User: What surface of the target does this binder cover?

Advisor: The nanobody covers a largely helical face of RaiA, a ribosome-associated translation inhibitor from Alphaproteobacteria, where lysines, arginines and glutamates mix with aromatic rings. All structures and binding effects here are computed, not measured.

User: These are the sequences, numbered sequentially rather than by an antibody scheme.

Target: MAIPVQITFRDIPSSDAVETRIHKYAEKLDRFTDRATSLHVIVAAPHARSQGPQHKGQLYQFTLELTLPKGDIVVRQGDTDNHAHEDVYVAMRDAFKALERRTHEHFEKLGH

Starting binder: EVQLVESGGGLVQAGGSLRLSCVASGITVESAFLAWYRQPPGNERDWVATIDKGYIFYADSVKGRFTVSRDNAKNTLYLQMNSLEPEDTATYYCWDFDSDIWGQGTLVTVSS

The two are predicted to dock like this:
């Protein structure tokens, strides 16, 4: 059974396209491990720090909370001044790549 | 366009060794998040190993027997398989995280 995914859009409109892509990333994680019990994805675009009134770019931030039987993994991606994260799909990819790596590390540590 | 081409599969007796190759184009193997998966006959695709930069992770069932390496000049990922067991019989695939592209697979058959 696939990992249950909860998606929260914080201060931005929801998007079916974003939700569909999030589920595709969750499938990638599920191929690696069947031990995750839930994934909570929080998508935010907090206002950029004031750079002046003309700055309109939004940086997307992802918080990924993966629940495992022996502890949780939390990834927060996007609170840097990285303009590549003005693209929600770039921010999403970076967050899920970090989650994938952290999940591998988690299970390797348990094997000690 | 990303392409991955596996080779090196074949028939081998238990206790034997094989080296699989995955030649990549459209990505740089040195910096890619790449994995080996395998699909035993009539079963789901199982994770085998992952390489991301300097981090290499193995499934418990292959740890100590399989080794991932790469040749950056040939843009090729390798899977060295030693001490092969009949349970290692499967089609082996390489996979690129960013593109979600799979190779065509290479069949490994381990006879007792």
């Amino acid at each position: 059974m696939a990992i249950p995914v909860q998606i929260t859009f914080r201060d931005i409109p929801s998007s079916d396209a974003v939700e569909t892509r999030i589920h595709k990333y969750a499938e990638k994680l599920d191929r690696f491990t069947d031990r995750a019990t839930s994934l909570h994805v929080i998508v935010a675009a907090p206002h950029a720090r004031s750079q002046g009134p003309q700055h309109k770019g939004q940086l997307y931030q992802f918080t990924l909370e993966l629940t495992l039987p022996k502890g949780d993994i939390v990834v927060r991606q996007g609170d840097t001044d990285n303009h590549a994260h003005e693209d929600v799909y770039v921010a999403m990819r970076d967050a899920f790549k970090a989650l994938e790596r952290r999940t591998h590390e988690h299970f390797e540590k348990l094997g000690h | 366009e990303v392409q991955l081409v596996e080779s090196g599969g074949g028939l081998v007796q238990a206790g034997g060794s094989l080296r699989l190759s995955c030649v990549a184009s459209g990505i740089t193997v040195e910096s890619a998040f790449l994995a080996w998966y395998r699909q035993p006959p009539g079963n789901e695709r199982d994770w085998v190993a992952t390489i991301d930069k300097g981090y290499i992770f193995y499934a418990d069932s292959v740890k100590g027997r399989f080794t991932v390496s790469r040749d950056n000049a040939k843009n090729t990922l390798y899977l060295q398989m030693n001490s092969l067991e009949p349970e290692d019989t499967a089609t082996y695939y390489c996979w690129d995280f960013d593109s979600d592209i799979w190779g065509q697979g290479t069949l490994v058959t381990v006879s007792s």

With that binder as the baseline, how does Phe33→Trp + Asp52→Phe rank?

Advisor: Far below it, in the prediction. The binder's Phe33, in CDR1, rests against target Lys97 and Glu100, while Asp52, in CDR2, forms a salt bridge with target Arg101. The variant finds no reliable pose; added bulk or lost charge could be responsible.

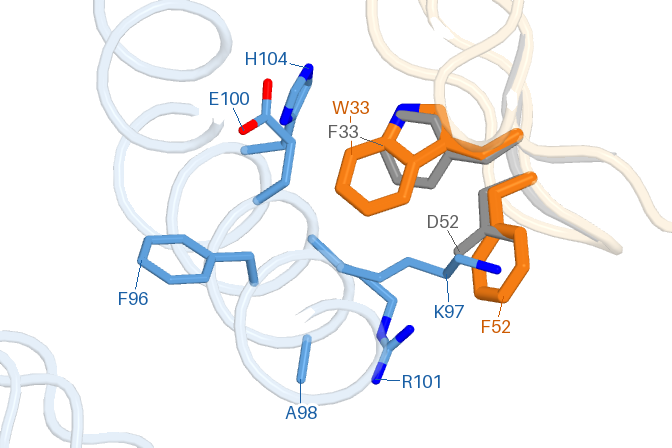
Phe33→Trp + Asp52→Phe overlaid on the baseline pose near target Lys97, Glu100 and Arg101, with old side chains gray, new ones orange and target residues blue. Only one of the repeated predictions is pictured each time, with dashes for its possible hydrogen bonds; the description keeps to bonds found in a majority of the models.

User: Does Asp98→Glu + Asp100→Glu make a worse binder?

Advisor: Yes, predicted binding is much worse. These CDR3 aspartates pair with target Lys97 and Arg31 respectively. Glutamate keeps the charge but reaches farther, and the placement becomes uncertain, suggesting that length matters at one or both positions.

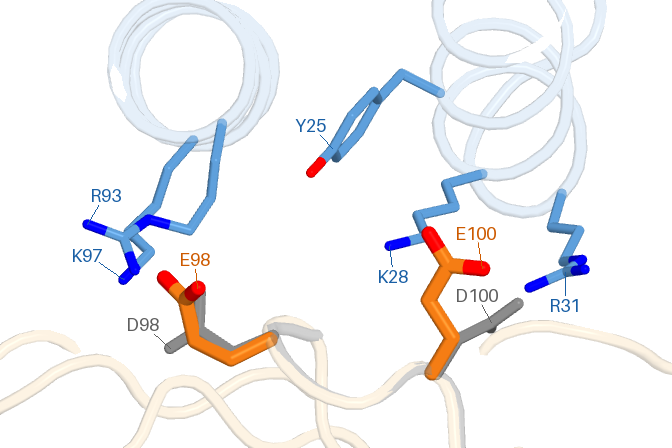
Asp98→Glu + Asp100→Glu overlaid on the baseline pose near target Arg31 and Lys97.

User: How does Tyr55→Ser + Asp100→Tyr compare?

Advisor: Its predicted affinity falls far short, with no dependable pose. The mutations remove a CDR2 ring lying against target Arg101 and the charge that pairs with target Arg31; their effects cannot be separated.

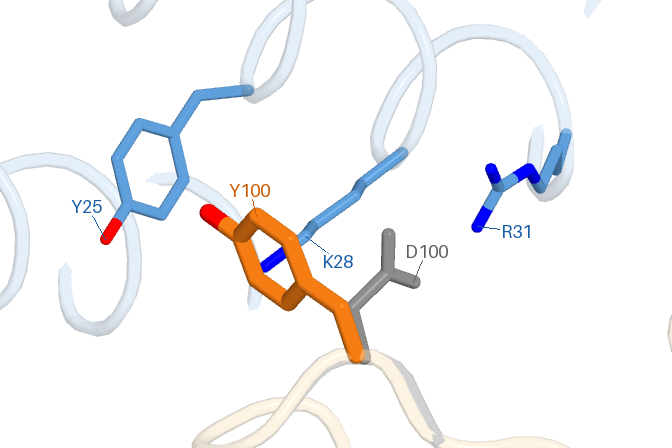
Asp100→Tyr overlaid on the baseline pose near target Lys28 and Arg31.

User: Would Ser31→Thr + Phe97→Trp bind more weakly or more strongly?

Advisor: Much more strongly, the model predicts, so this becomes the baseline. In CDR3, tryptophan keeps phenylalanine's contacts with target Tyr25, Lys28, Phe96, Lys97 and Glu100, including a backbone hydrogen bond to Lys28, and also reaches Arg93. Neither side chain at binder position 31 makes a lasting contact, so the broader ring is the likelier cause.

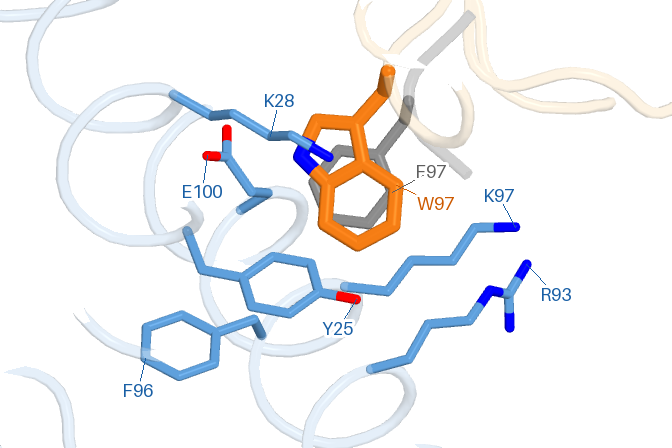
Phe97→Trp among target Tyr25, Lys28, Arg93, Phe96, Lys97 and Glu100.

User: Is Thr50→Ser + Phe57→Gln a gain or a loss?

Advisor: A large predicted loss. In CDR2, serine keeps threonine's hydrogen bond to target His104 but not its packing. Phe57 lies across target His104, Glu105 and Glu108, whereas glutamine only grazes Arg101 and Glu105. Framework contacts with target Arg31 and Phe32 also go, and new contacts elsewhere apparently cannot compensate.

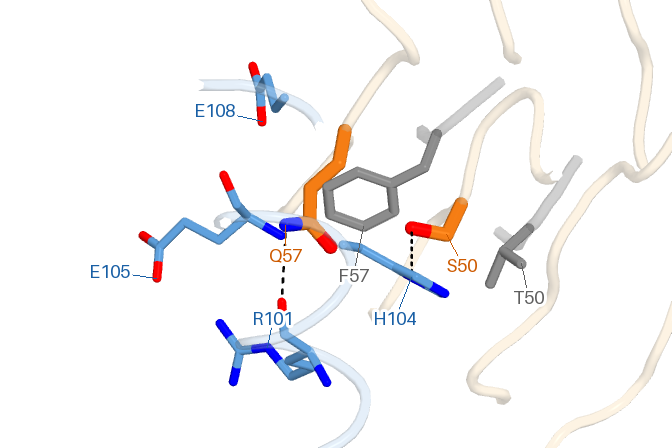
Thr50→Ser + Phe57→Gln near target His104, Glu105 and Glu108.

User: Where does Tyr55→Glu + Trp97→Gly rank?

Advisor: Far below the baseline, with no convincing computed pose. Glycine removes the ring wedged between two target helices, plausibly the main damage, though Tyr55's ring against target Arg101 goes too.

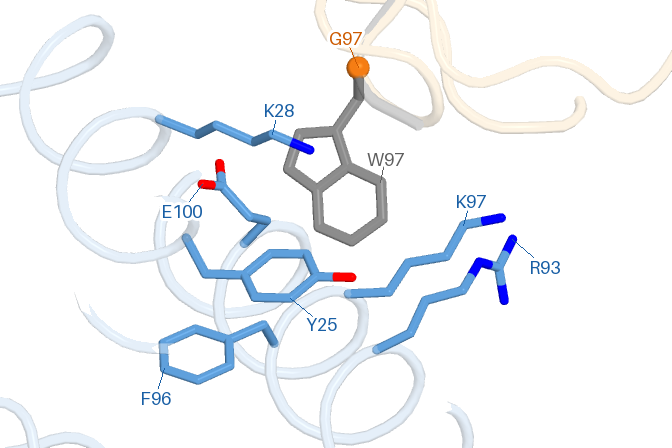
Trp97→Gly overlaid on the baseline pose near target Tyr25, Lys28 and Phe96.

User: Is the binder worse after Phe33→Trp + Lys53→Gly?

Advisor: Yes, it is predicted to bind worse. Tryptophan still meets target Lys97 and Glu100 but trades Phe33's current contact with His104 for Arg101. CDR2 position 53 holds no steady contact either way, so the larger ring may fit less well, or glycine may loosen the loop.

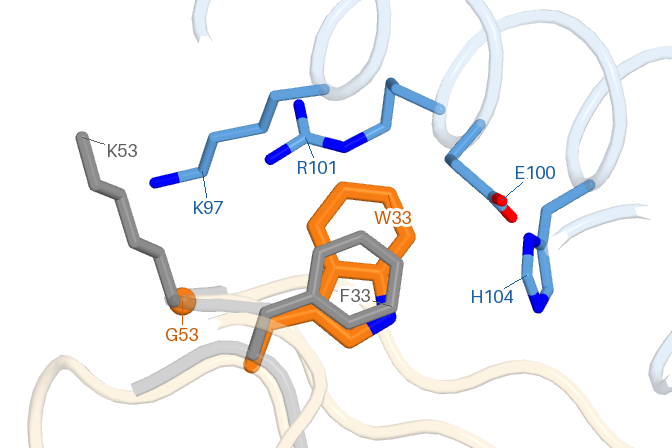
Phe33→Trp + Lys53→Gly near target Lys97, Glu100, Arg101 and His104.

User: How does Lys53→Glu + Tyr55→Thr compare in affinity?

Advisor: It outperforms the baseline in the prediction and replaces it. Glu53 forms a salt bridge with target Arg101, where lysine offered only a like charge. Threonine gives up Tyr55's contact with that arginine, so the ring seems dispensable here, perhaps because the new ion pair outweighs it.

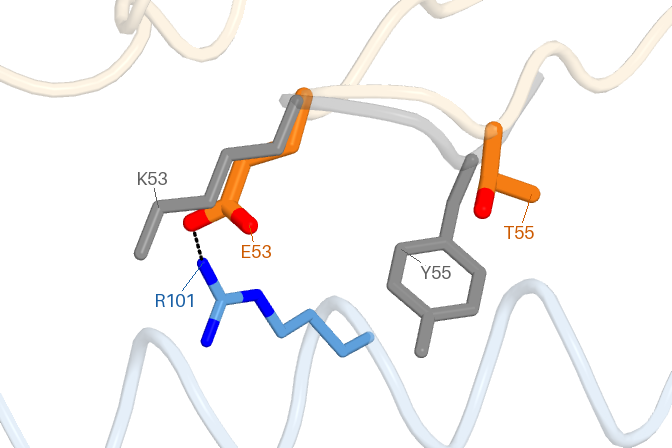
Lys53→Glu + Tyr55→Thr beside target Arg101.

User: Would Phe57→Glu + Tyr58→Ile weaken or strengthen binding?

Advisor: Weaken it greatly, by prediction, leaving no trustworthy pose. An acid replaces the ring beside target Glu105 and Glu108, inviting repulsion. Tyr58 has no steady target contact, though it might support CDR2.

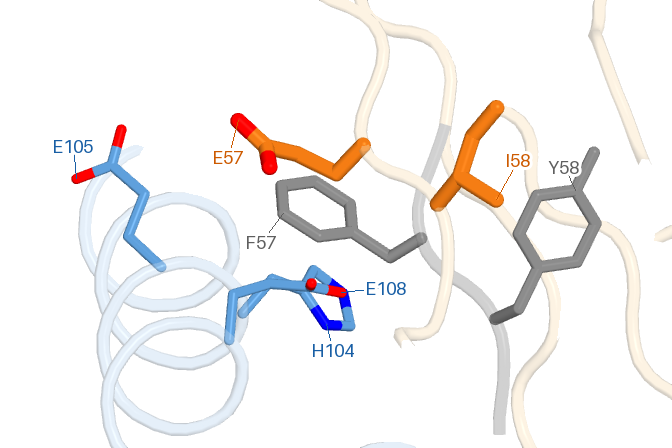
Phe57→Glu + Tyr58→Ile near target His104, Glu105 and Glu108.

User: Is Phe33→Val + Asp100→Gly a gain or a loss?

Advisor: A heavy computed loss, and the binder docks differently. Val33 meets target Arg21 and Tyr89 instead of Lys97, Glu100 and His104. Gly100 only brushes target Arg93, with the Arg31 salt bridge gone. Shrinking both side chains probably removes anchors for the original pose.

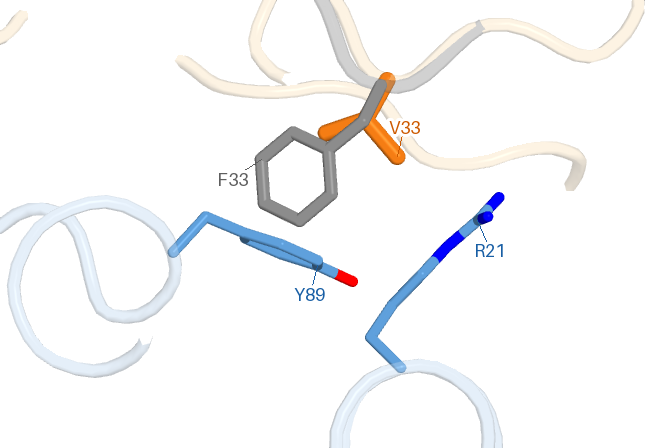
Phe33→Val near target Arg21 and Tyr89, with the baseline binder overlaid on the new pose.

User: How should Asp52→Asn + Asp98→Gly be ranked?

Advisor: Far lower in predicted binding, with no settled pose. Asp52 pairs with target Arg101, and Asp98 now pairs with target Arg93. Asparagine keeps aspartate's shape without its charge, and glycine keeps neither, so both salt bridges are forfeited.

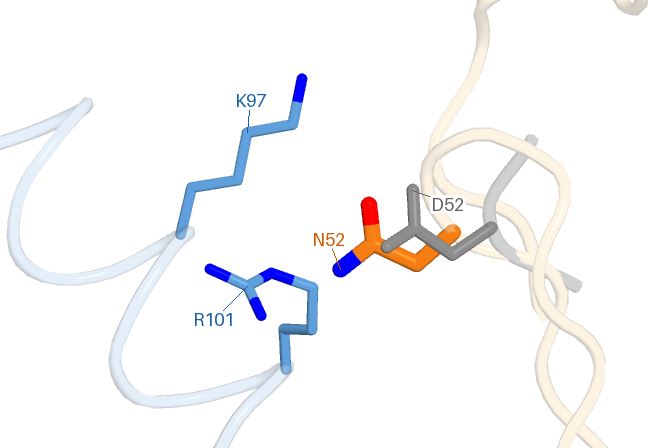
Asp52→Asn near target Lys97 and Arg101.

User: Does Phe57→Gln + Asp98→Trp make the binder worse?

Advisor: Yes, far worse in the model, which cannot place it reliably. Glutamine lacks the flat face that covers target His104, and tryptophan cannot form a salt bridge with target Arg93. Either could matter.

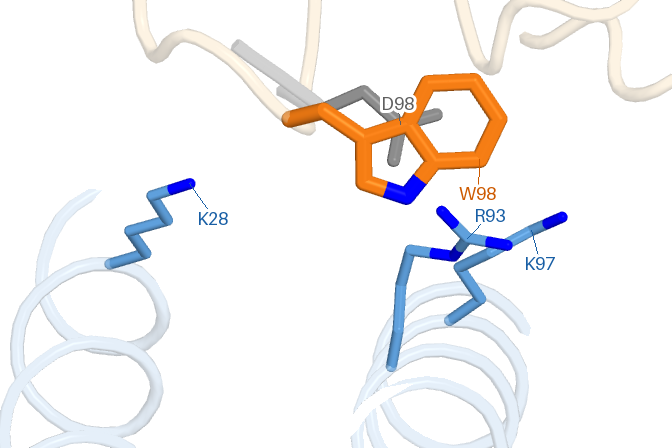
Asp98→Trp near target Lys28, Arg93 and Lys97.

User: How does Asp98→Glu + Asp100→Gly compare with the baseline?

Advisor: It falls far short in predicted affinity and takes another pose. Glu98 pairs with target Lys97, holding Arg93 by a backbone hydrogen bond instead of a salt bridge. Gly100 loses target Lys28 and Arg31. Both variants containing Gly100 shift, hinting that Asp100 helps orient the binder.

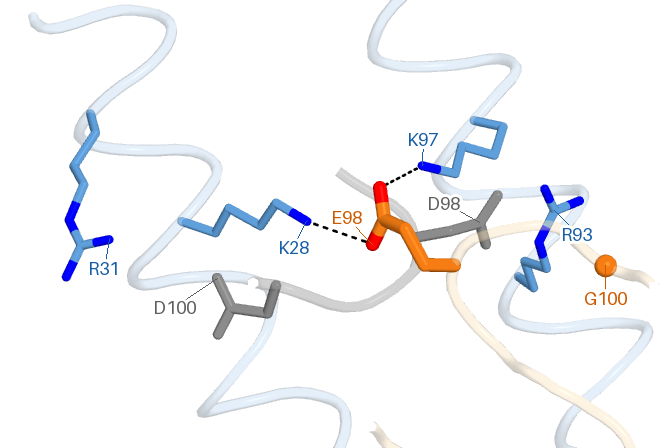
Asp98→Glu + Asp100→Gly near target Lys28, Arg31, Arg93 and Lys97.

User: Would Thr50→Ser + Asp52→Arg bind more weakly or more strongly?

Advisor: Much more weakly is the prediction, with no clear pose. Arginine puts a positive charge where aspartate paired with target Arg101, probably repelling it, while serine removes a methyl group beside target His104.

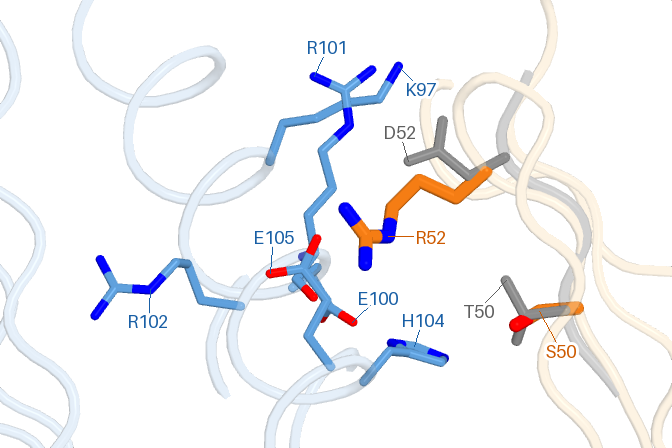
Thr50→Ser + Asp52→Arg overlaid on the baseline pose near target Arg101 and His104.

User: Does Asp52→Ser + Glu53→Lys gain or lose?

Advisor: It loses badly in the prediction, and its placement is uncertain. Both acids pairing with target Arg101 disappear and a positive charge returns, consistent with that arginine favoring negative partners.

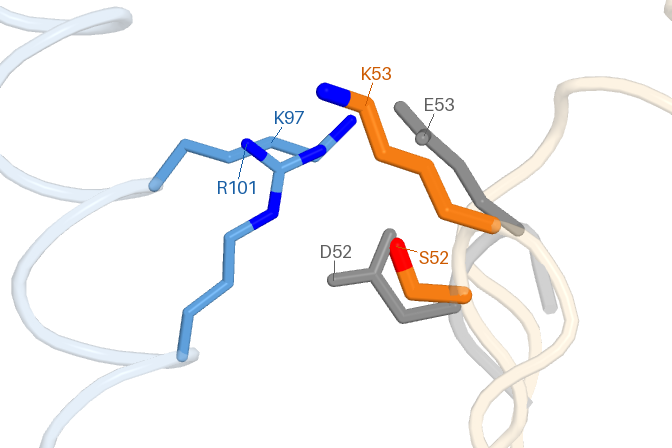
Asp52→Ser + Glu53→Lys overlaid on the baseline pose near target Lys97 and Arg101.

User: Where does Asp52→Trp + Trp95→Thr rank?

Advisor: Far below the baseline, without a credible modelled pose. A bulky neutral ring replaces an acid facing target Arg101, and CDR3 loses the ring resting on target Lys28. Their separate costs are unknown.

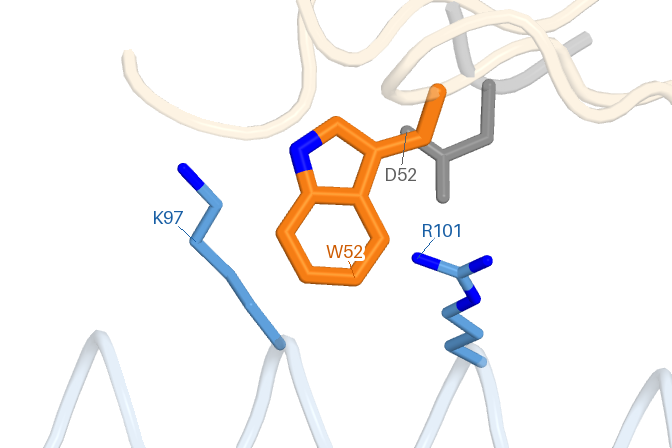
Asp52→Trp near target Lys97 and Arg101.

User: Is the binder worse with Thr50→Val + Asp98→Gly?

Advisor: Yes, predicted binding drops sharply and the pose changes. Valine matches threonine's size but lacks the hydroxyl for hydrogen bonding to target His104, and ends up against target Tyr89. Gly98 merely skims target Arg93. Losing either polar contact might explain the move.

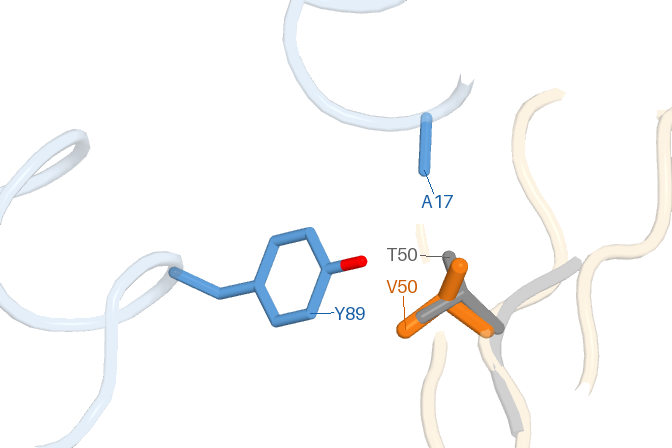
Thr50→Val near target Ala17 and Tyr89, with the baseline binder overlaid on the new pose.

User: How does Asp52→Phe + Trp97→Phe compare?

Advisor: It falls far short in computed affinity. Phe52 lies against target Lys97 and Arg101 but makes no salt bridge. Phe97 keeps most of tryptophan's contacts, losing target Arg93 and a hydrogen bond to Glu100 that the baseline's ring makes. The binder's Asp98 also switches from target Arg93 to Lys97. Packing alone seems a poor substitute for the lost interactions.

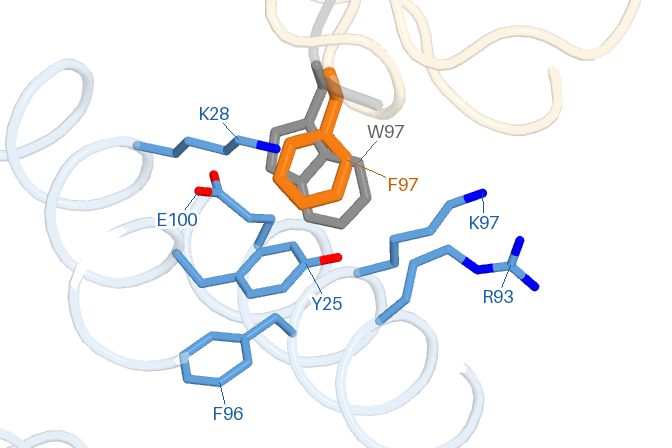
Trp97→Phe among target Tyr25, Lys28, Arg93, Phe96, Lys97 and Glu100.

User: Which design is best overall?

Advisor: The one carrying Ser31→Thr + Lys53→Glu + Tyr55→Thr + Phe97→Trp, predicted to bind far better than the start, with a confidently modelled interface.

Its sequence: EVQLVESGGGLVQAGGSLRLSCVASGITVETAFLAWYRQPPGNERDWVATIDEGTIFYADSVKGRFTVSRDNAKNTLYLQMNSLEPEDTATYYCWDWDSDIWGQGTLVTVSS

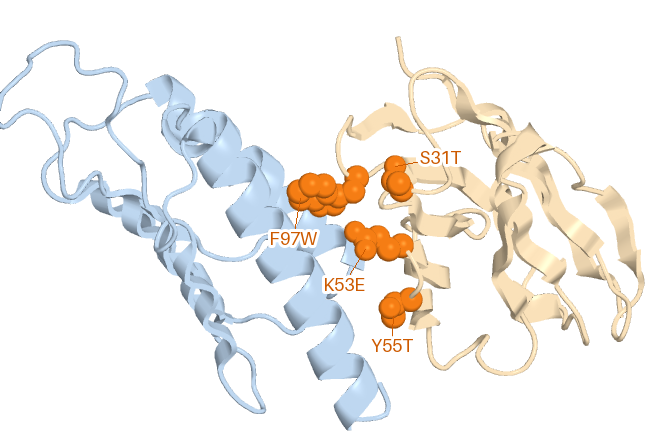
The final complex, target pale blue and binder pale orange, with side chains that differ from the start as orange spheres.

User: What does this target want from a binder?

Advisor: Every variant changes two residues, so single-position preferences are inferences. The predictions favor tryptophan at binder position 97, between the helices bearing target Tyr25 and Phe96, with Trp95 against target Lys28. They favor phenylalanines at 33 and 57 and threonine at 50 around target His104.

Acids suit the target's arginines: Asp52 and Glu53 for Arg101, Asp98 for Arg93, and Asp100 for Arg31. In the framework, Tyr37 and Trp102 rest on target Arg31, Trp47 covers target Phe32 and His104, and Lys63 pairs with target Glu108, though none is varied.

The predictions discourage removing those acids, lengthening Asp98 and Asp100 together, placing positive charge near target Arg101, resizing Phe33, or swapping the rings at 57, 95 and 97 for small or polar side chains.